Client: How does a minibinder hold a site where acidic, basic and small polar side chains mingle along exposed strands? The target is an OmpA-like domain-containing protein.

Target: MLKLILSLSLLTSNPVFACIASENFDIYFSTDSSHISNFEIARIAKWAADQKINYANHLAKETTLISGHAEESEQRALALAQSRIQTAYALLEQLGFLRGTIKTSARVYSHGDVDNGRRVEISFLPDCPNKCCDGK

Starting binder: QERIPLSPDKSVSVRSPKLGDQSTIQVEIYKKNGKYIRSLPAETDKPDQNIDNLNKRYNLGPATPEFRREFRRLLEKAIAAQ

In silico complex, binder last:
């Protein structure tokens, strides 16, 4: 019995179970724009629905960070990053995604500081992100 | 902003934004070459949760006690800077 259990544990050992701390999504924008294209709307709508399904039974102590980005070369880059946050916030609210704590941050990037600074980064941290949290 | 090695190709820092009404502490992830990758919300009530989440995200296995001490130090510094 014990030897069989140890052997099975070695054969089935998952080094780290898929406890995902946050779920992330990036909304991309055209240069100098804070408009979310229909293609991006379709992408984020699917992602948001998946999060609601995956975390339906979690408590409402989740945190969503909405990080607006712009590249230094873009017109009025800081204001653009902030507008991108507002557009993303409005869309996520309309999709029924936003609950719990909502935080925002805007940042402008110099050339080479990031691969694509024309985006909103959404970082969603569920209260208990998966079954691994239940094992406290 | 102080960064500590997370893996051979990534480092992390903990930042407390000073501006606006959004007082949020963030875990920031960088490539070895210094390029920003992404920010995650920090769990200030459960410091080790941040570490476990990072290791899971990048498939790193359990963090060393030394990394846990350094990360907690960065988190405490960011909390104090609020």

Consultant: It has to match charges and hydrogen bonds well enough to repay the loss of water. Every structure and outcome here is a computed prediction, with no lab measurement behind it.

Client: Binder loop residue Tyr36 rests against target His69 and Tyr109, hydrogen-bonds to Glu121 and pairs backbones with Asp113. What does Y36L do to binding?

Consultant: It greatly weakens predicted binding, and no reliable pose emerges. Leucine probably cannot replace the ring's packing or the hydroxyl's bond.

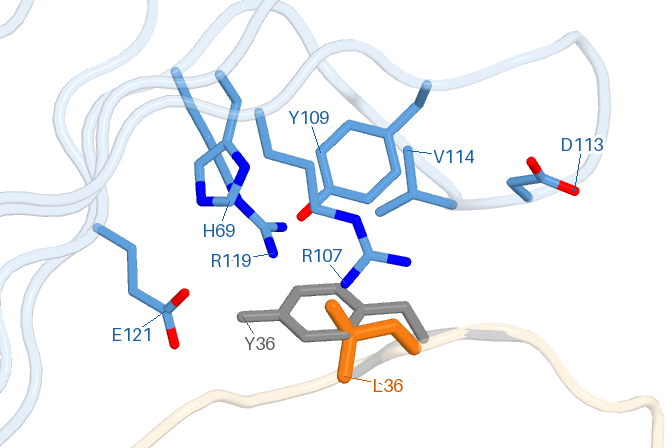
Y36L overlaid on the earlier pose, with the old side chain gray, the new one orange and target residues, including His69, Tyr109 and Glu121, blue. Dashes in these pictures mark polar contacts in a single prediction; the text counts only contacts that most of the models share.

Client: Is binding worse or better with Y36W, which offers those partners a larger ring?

Consultant: Far worse, by prediction, with the binder's placement uncertain. Being aromatic apparently isn't enough.

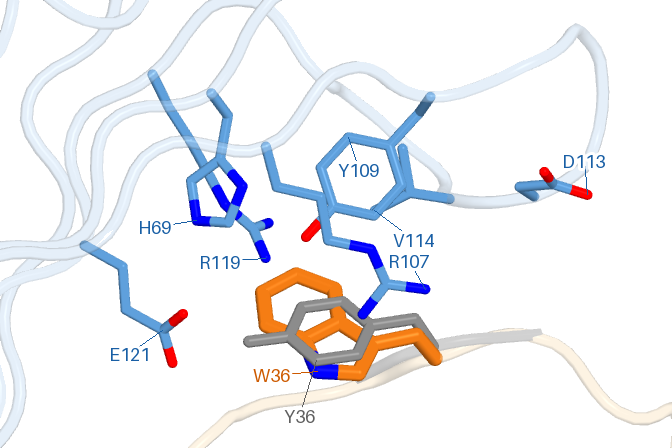
Y36W overlaid on the earlier pose, beside target His69, Tyr109 and Glu121.

Client: Does the binder attach better after Y36R, with a positive charge replacing the tyrosine near target Glu121?

Consultant: No, it is expected to attach far less well. No dependable complex appears, suggesting that charge cannot substitute for tyrosine's fit.

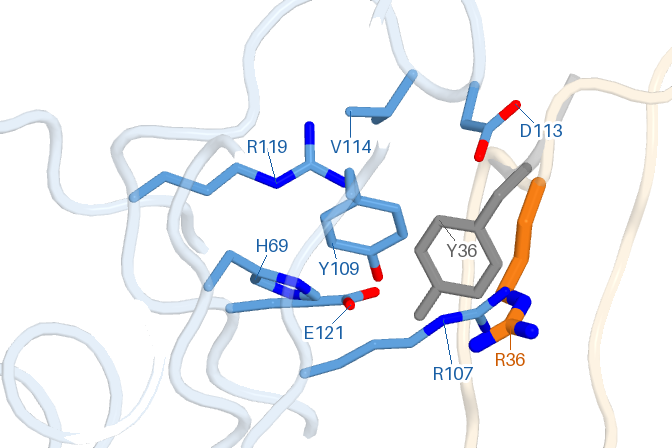
Y36R overlaid on the earlier pose, near target Tyr109, Arg119 and Glu121.

Client: Pro5, in the binder's first strand, has no lasting target contact. How does P5K affect complex formation?

Consultant: It is predicted to leave it about the same. Lysine finds no steady partner either, and proline stays.

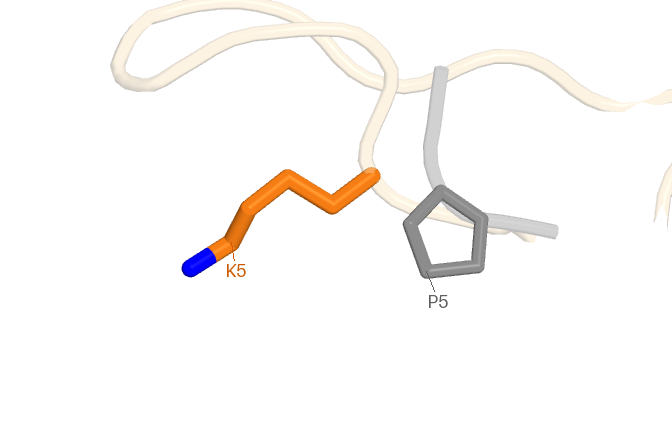
P5K, with no target residue near enough to draw.

Client: Arg38, in the binder's fourth strand, lies against target Asn24 and forms salt bridges with Asp26 and Glu121. Could R38Y cost some grip?

Consultant: Yes, the modelled grip loosens drastically, leaving no trustworthy pose. Neutral tyrosine presumably cannot satisfy those two acids.

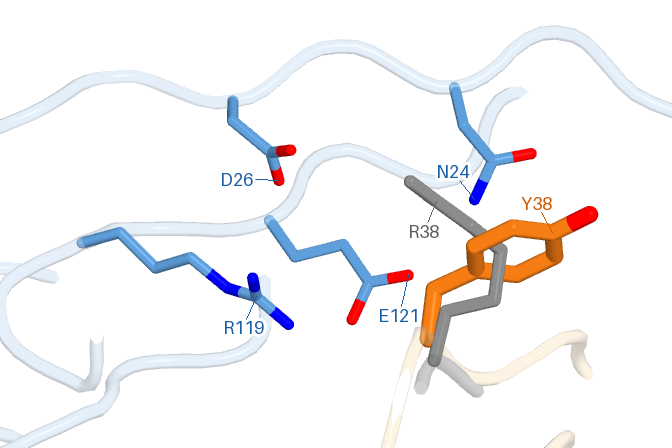
R38Y beside target Asn24, Asp26 and Glu121.

Client: Gln22, in the binder's third strand, only grazes target Thr104. In what direction, if any, would Q22T move binding?

Consultant: Upward, in the prediction, making this mutant the best design so far. Thr22 hydrogen-bonds to target Ser105. Binder Ser23 and Ser39 gain hydrogen bonds to target Thr104 and Ser123, respectively, and binder Arg57 meets target Asn24. Threonine's preference for strands may help align this edge.

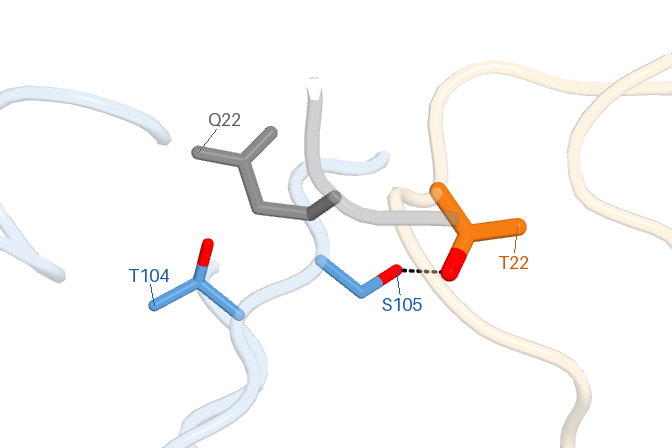
Q22T near target Thr104 and Ser105, with the old binder overlaid on the new pose.

Client: With Thr22 kept, binder helix residue Lys56 touches target Ala18. What does K56A do?

Consultant: Nothing notable; computed binding holds steady. Alanine touches target Cys19, while contacts around binder Thr22 are lost or rearranged. The long side chain seems dispensable, but the change isn't adopted.

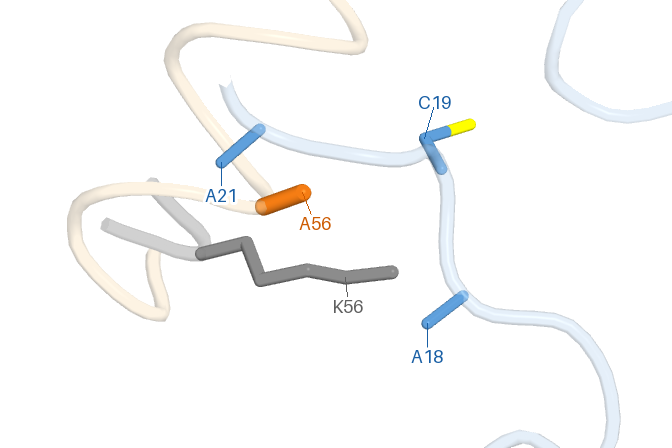
K56A beside target Ala18, Cys19 and Ala21.

Client: Leu40, in the binder's fourth strand, brushes target Ser22, Asn24, Leu65 and Ser123. Is binding worse or better with L40S?

Consultant: Worse, as modelled. Serine still brushes all but Asn24, while binder Pro41 loses its packing against target Ser123. Leucine's bulk may brace its neighbours.

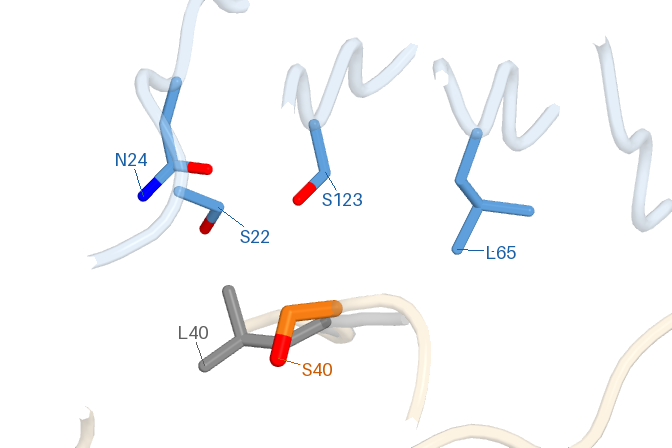
L40S among target Ser22, Asn24, Leu65 and Ser123.

Client: Lys31, in the binder's third strand, forms a salt bridge with target Asp115. Does K31N improve attachment?

Consultant: No, the mutant is predicted to attach less well. Asparagine makes no stable contact, probably because it is shorter and uncharged, and contacts around binder Thr22 also disappear.

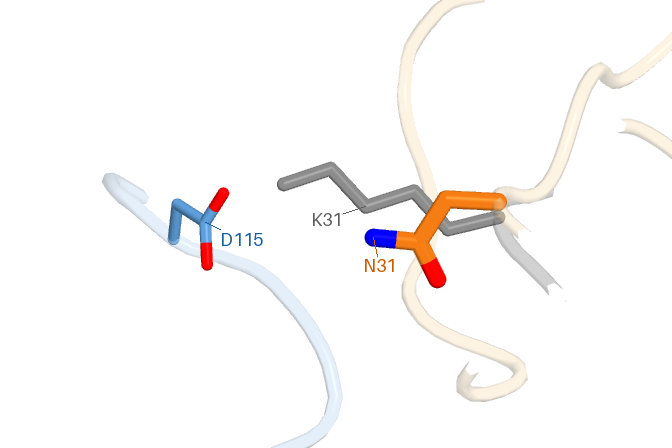
K31N beside target Asp115.

Client: Arg15, in the binder's second strand, sits near another positive charge, target Arg107. Predict the effect of R15Y on complex formation.

Consultant: It is predicted to be disfavoured. Tyrosine only skims Arg107, and binder residues 22 to 24 lose contacts. The ring may fit awkwardly here.

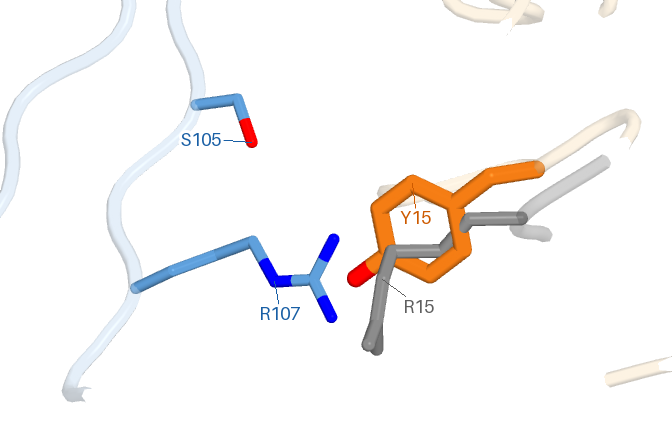
R15Y near target Ser105 and Arg107.

Client: Could R15D, reversing that charge beside target Arg107, cost any grip?

Consultant: No, the expected grip stays as before, so Arg15 remains. Aspartate forms no lasting salt bridge, which may explain why it brings no gain.

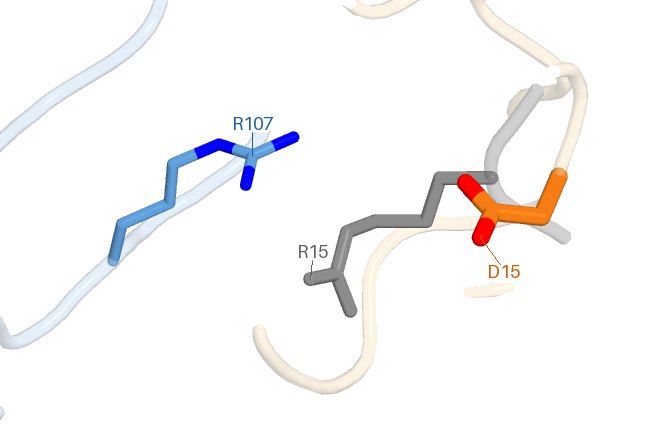
R15D near target Arg107.

Client: Back at binder Lys56, which leans on target Ala18, which way would K56F move binding?

Consultant: Downward, as computed. Phenylalanine settles against target Ala21, while binder Thr22, Ser23 and Gln26 lose hydrogen bonds to target Thr104 or Ser105. Since alanine is tolerated, the bulky ring may be nudging the binder out of line.

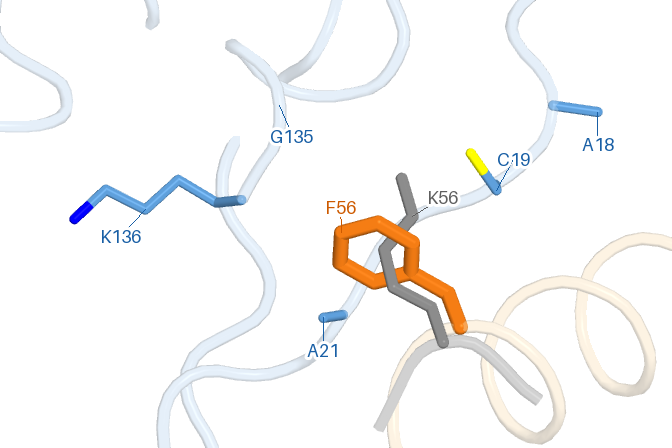
K56F beside target Ala18, Cys19 and Ala21.

Client: Binder Tyr36 now packs against target Glu121 alongside its original contacts. What does Y36A do?

Consultant: It sharply weakens predicted binding, with no convincing pose. All four replacements suggest a need for tyrosine's particular shape and hydroxyl.

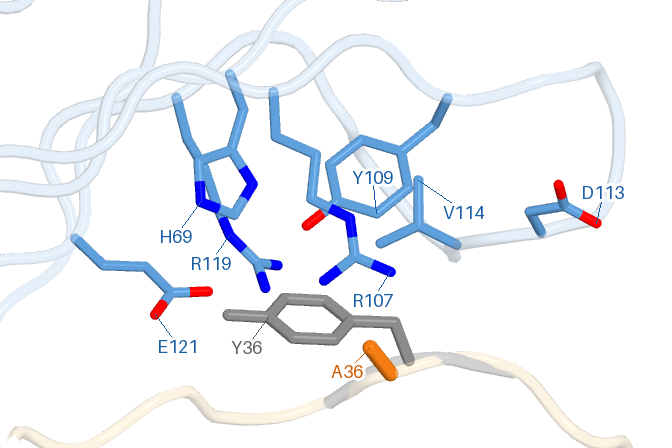
Y36A overlaid on the earlier pose, beside target His69, Tyr109 and Glu121.

Client: Ile37, in the binder's fourth strand, hydrogen-bonds through its backbone to target Arg119. Is binding worse or better with I37R?

Consultant: Neither; predicted binding is about unchanged, and isoleucine stays. The bond survives, presumably because it needs no particular side chain. Binder Arg38 loses its bridge to target Asp26 without evident cost.

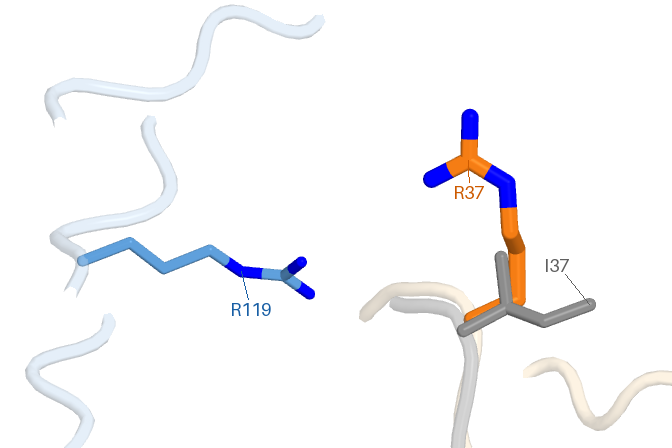
I37R beside target Arg119.

Client: Binder helix residue Arg57 hydrogen-bonds to target Ser22 and rests against Asn24. Does the binder attach better after R57Q?

Consultant: Yes, it is predicted to attach far better, and this mutant becomes the best design so far. Gln57 hydrogen-bonds to target Asn24 and to both the backbone and side chain of Ser22. Binder Arg38 adds bonds to target Ile122 and Ser123, though binder Thr22 loses its bond to Ser105. A neutral amide both donates and accepts hydrogen bonds, which probably suits this uncharged polar patch.

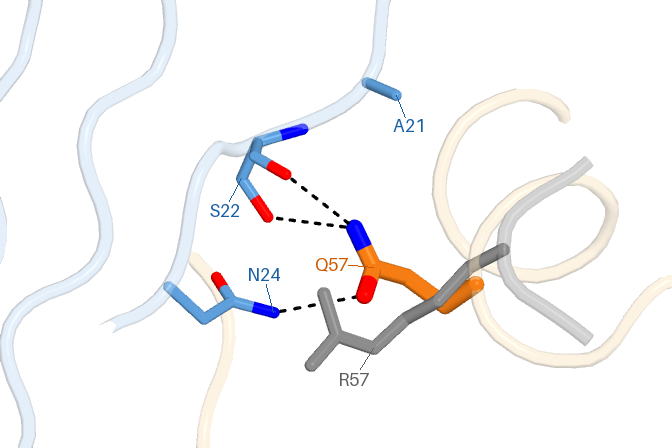
R57Q beside target Ala21, Ser22 and Asn24.

Client: With Thr22 and Gln57 kept, Pro17 in the binder's second strand has no consistent target partner. Predict the effect of P17S on complex formation.

Consultant: It is predicted to be favoured, and the change is kept. Ser17 hydrogen-bonds to target Ser105, and binder Leu19 now lies against target Gln82, Thr104 and Ala106. Replacing proline supplies a hydroxyl and may let the strand relax toward the target.

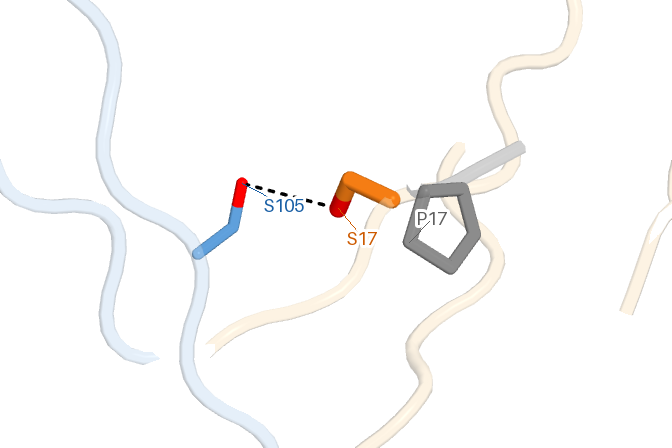
P17S beside target Ser105.

Client: Which design comes out best overall?

Consultant: The one carrying P17S+Q22T+R57Q, predicted to bind far better than the start, with a confidently modelled interface.

Final binder: QERIPLSPDKSVSVRSSKLGDTSTIQVEIYKKNGKYIRSLPAETDKPDQNIDNLNKQYNLGPATPEFRREFRRLLEKAIAAQ

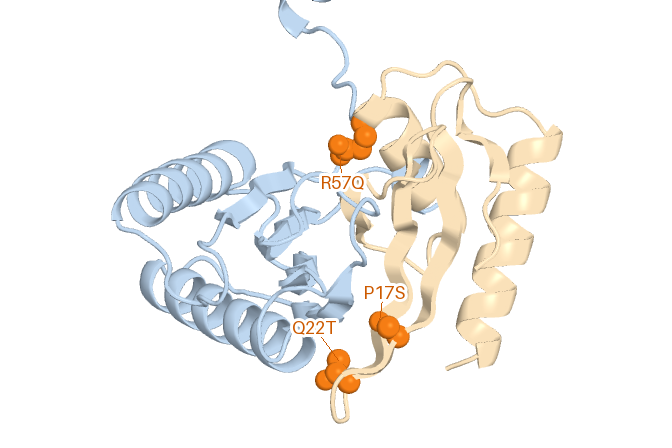
The whole final complex, with the target pale blue, the binder pale orange and the side chains of P17S+Q22T+R57Q as orange spheres.

Client: What does this target want from a binder?

Consultant: The predictions favour two anchors on the binder: tyrosine at 36, against target His69, Tyr109 and Glu121, and arginine at 38, facing target Asp26 and Glu121. Around them they favour lysine at 31 for target Asp115, leucine's bulk at 40, and glutamine at 57 for target Ser22 and Asn24. Small hydroxyl side chains suit binder positions 17 and 22, near target Ser105. Positions 5 and 37 appear more forgiving. The predictions argue against replacing either anchor, removing the charge at 31, shrinking 40 to serine, or placing aromatic rings at 15 or 56.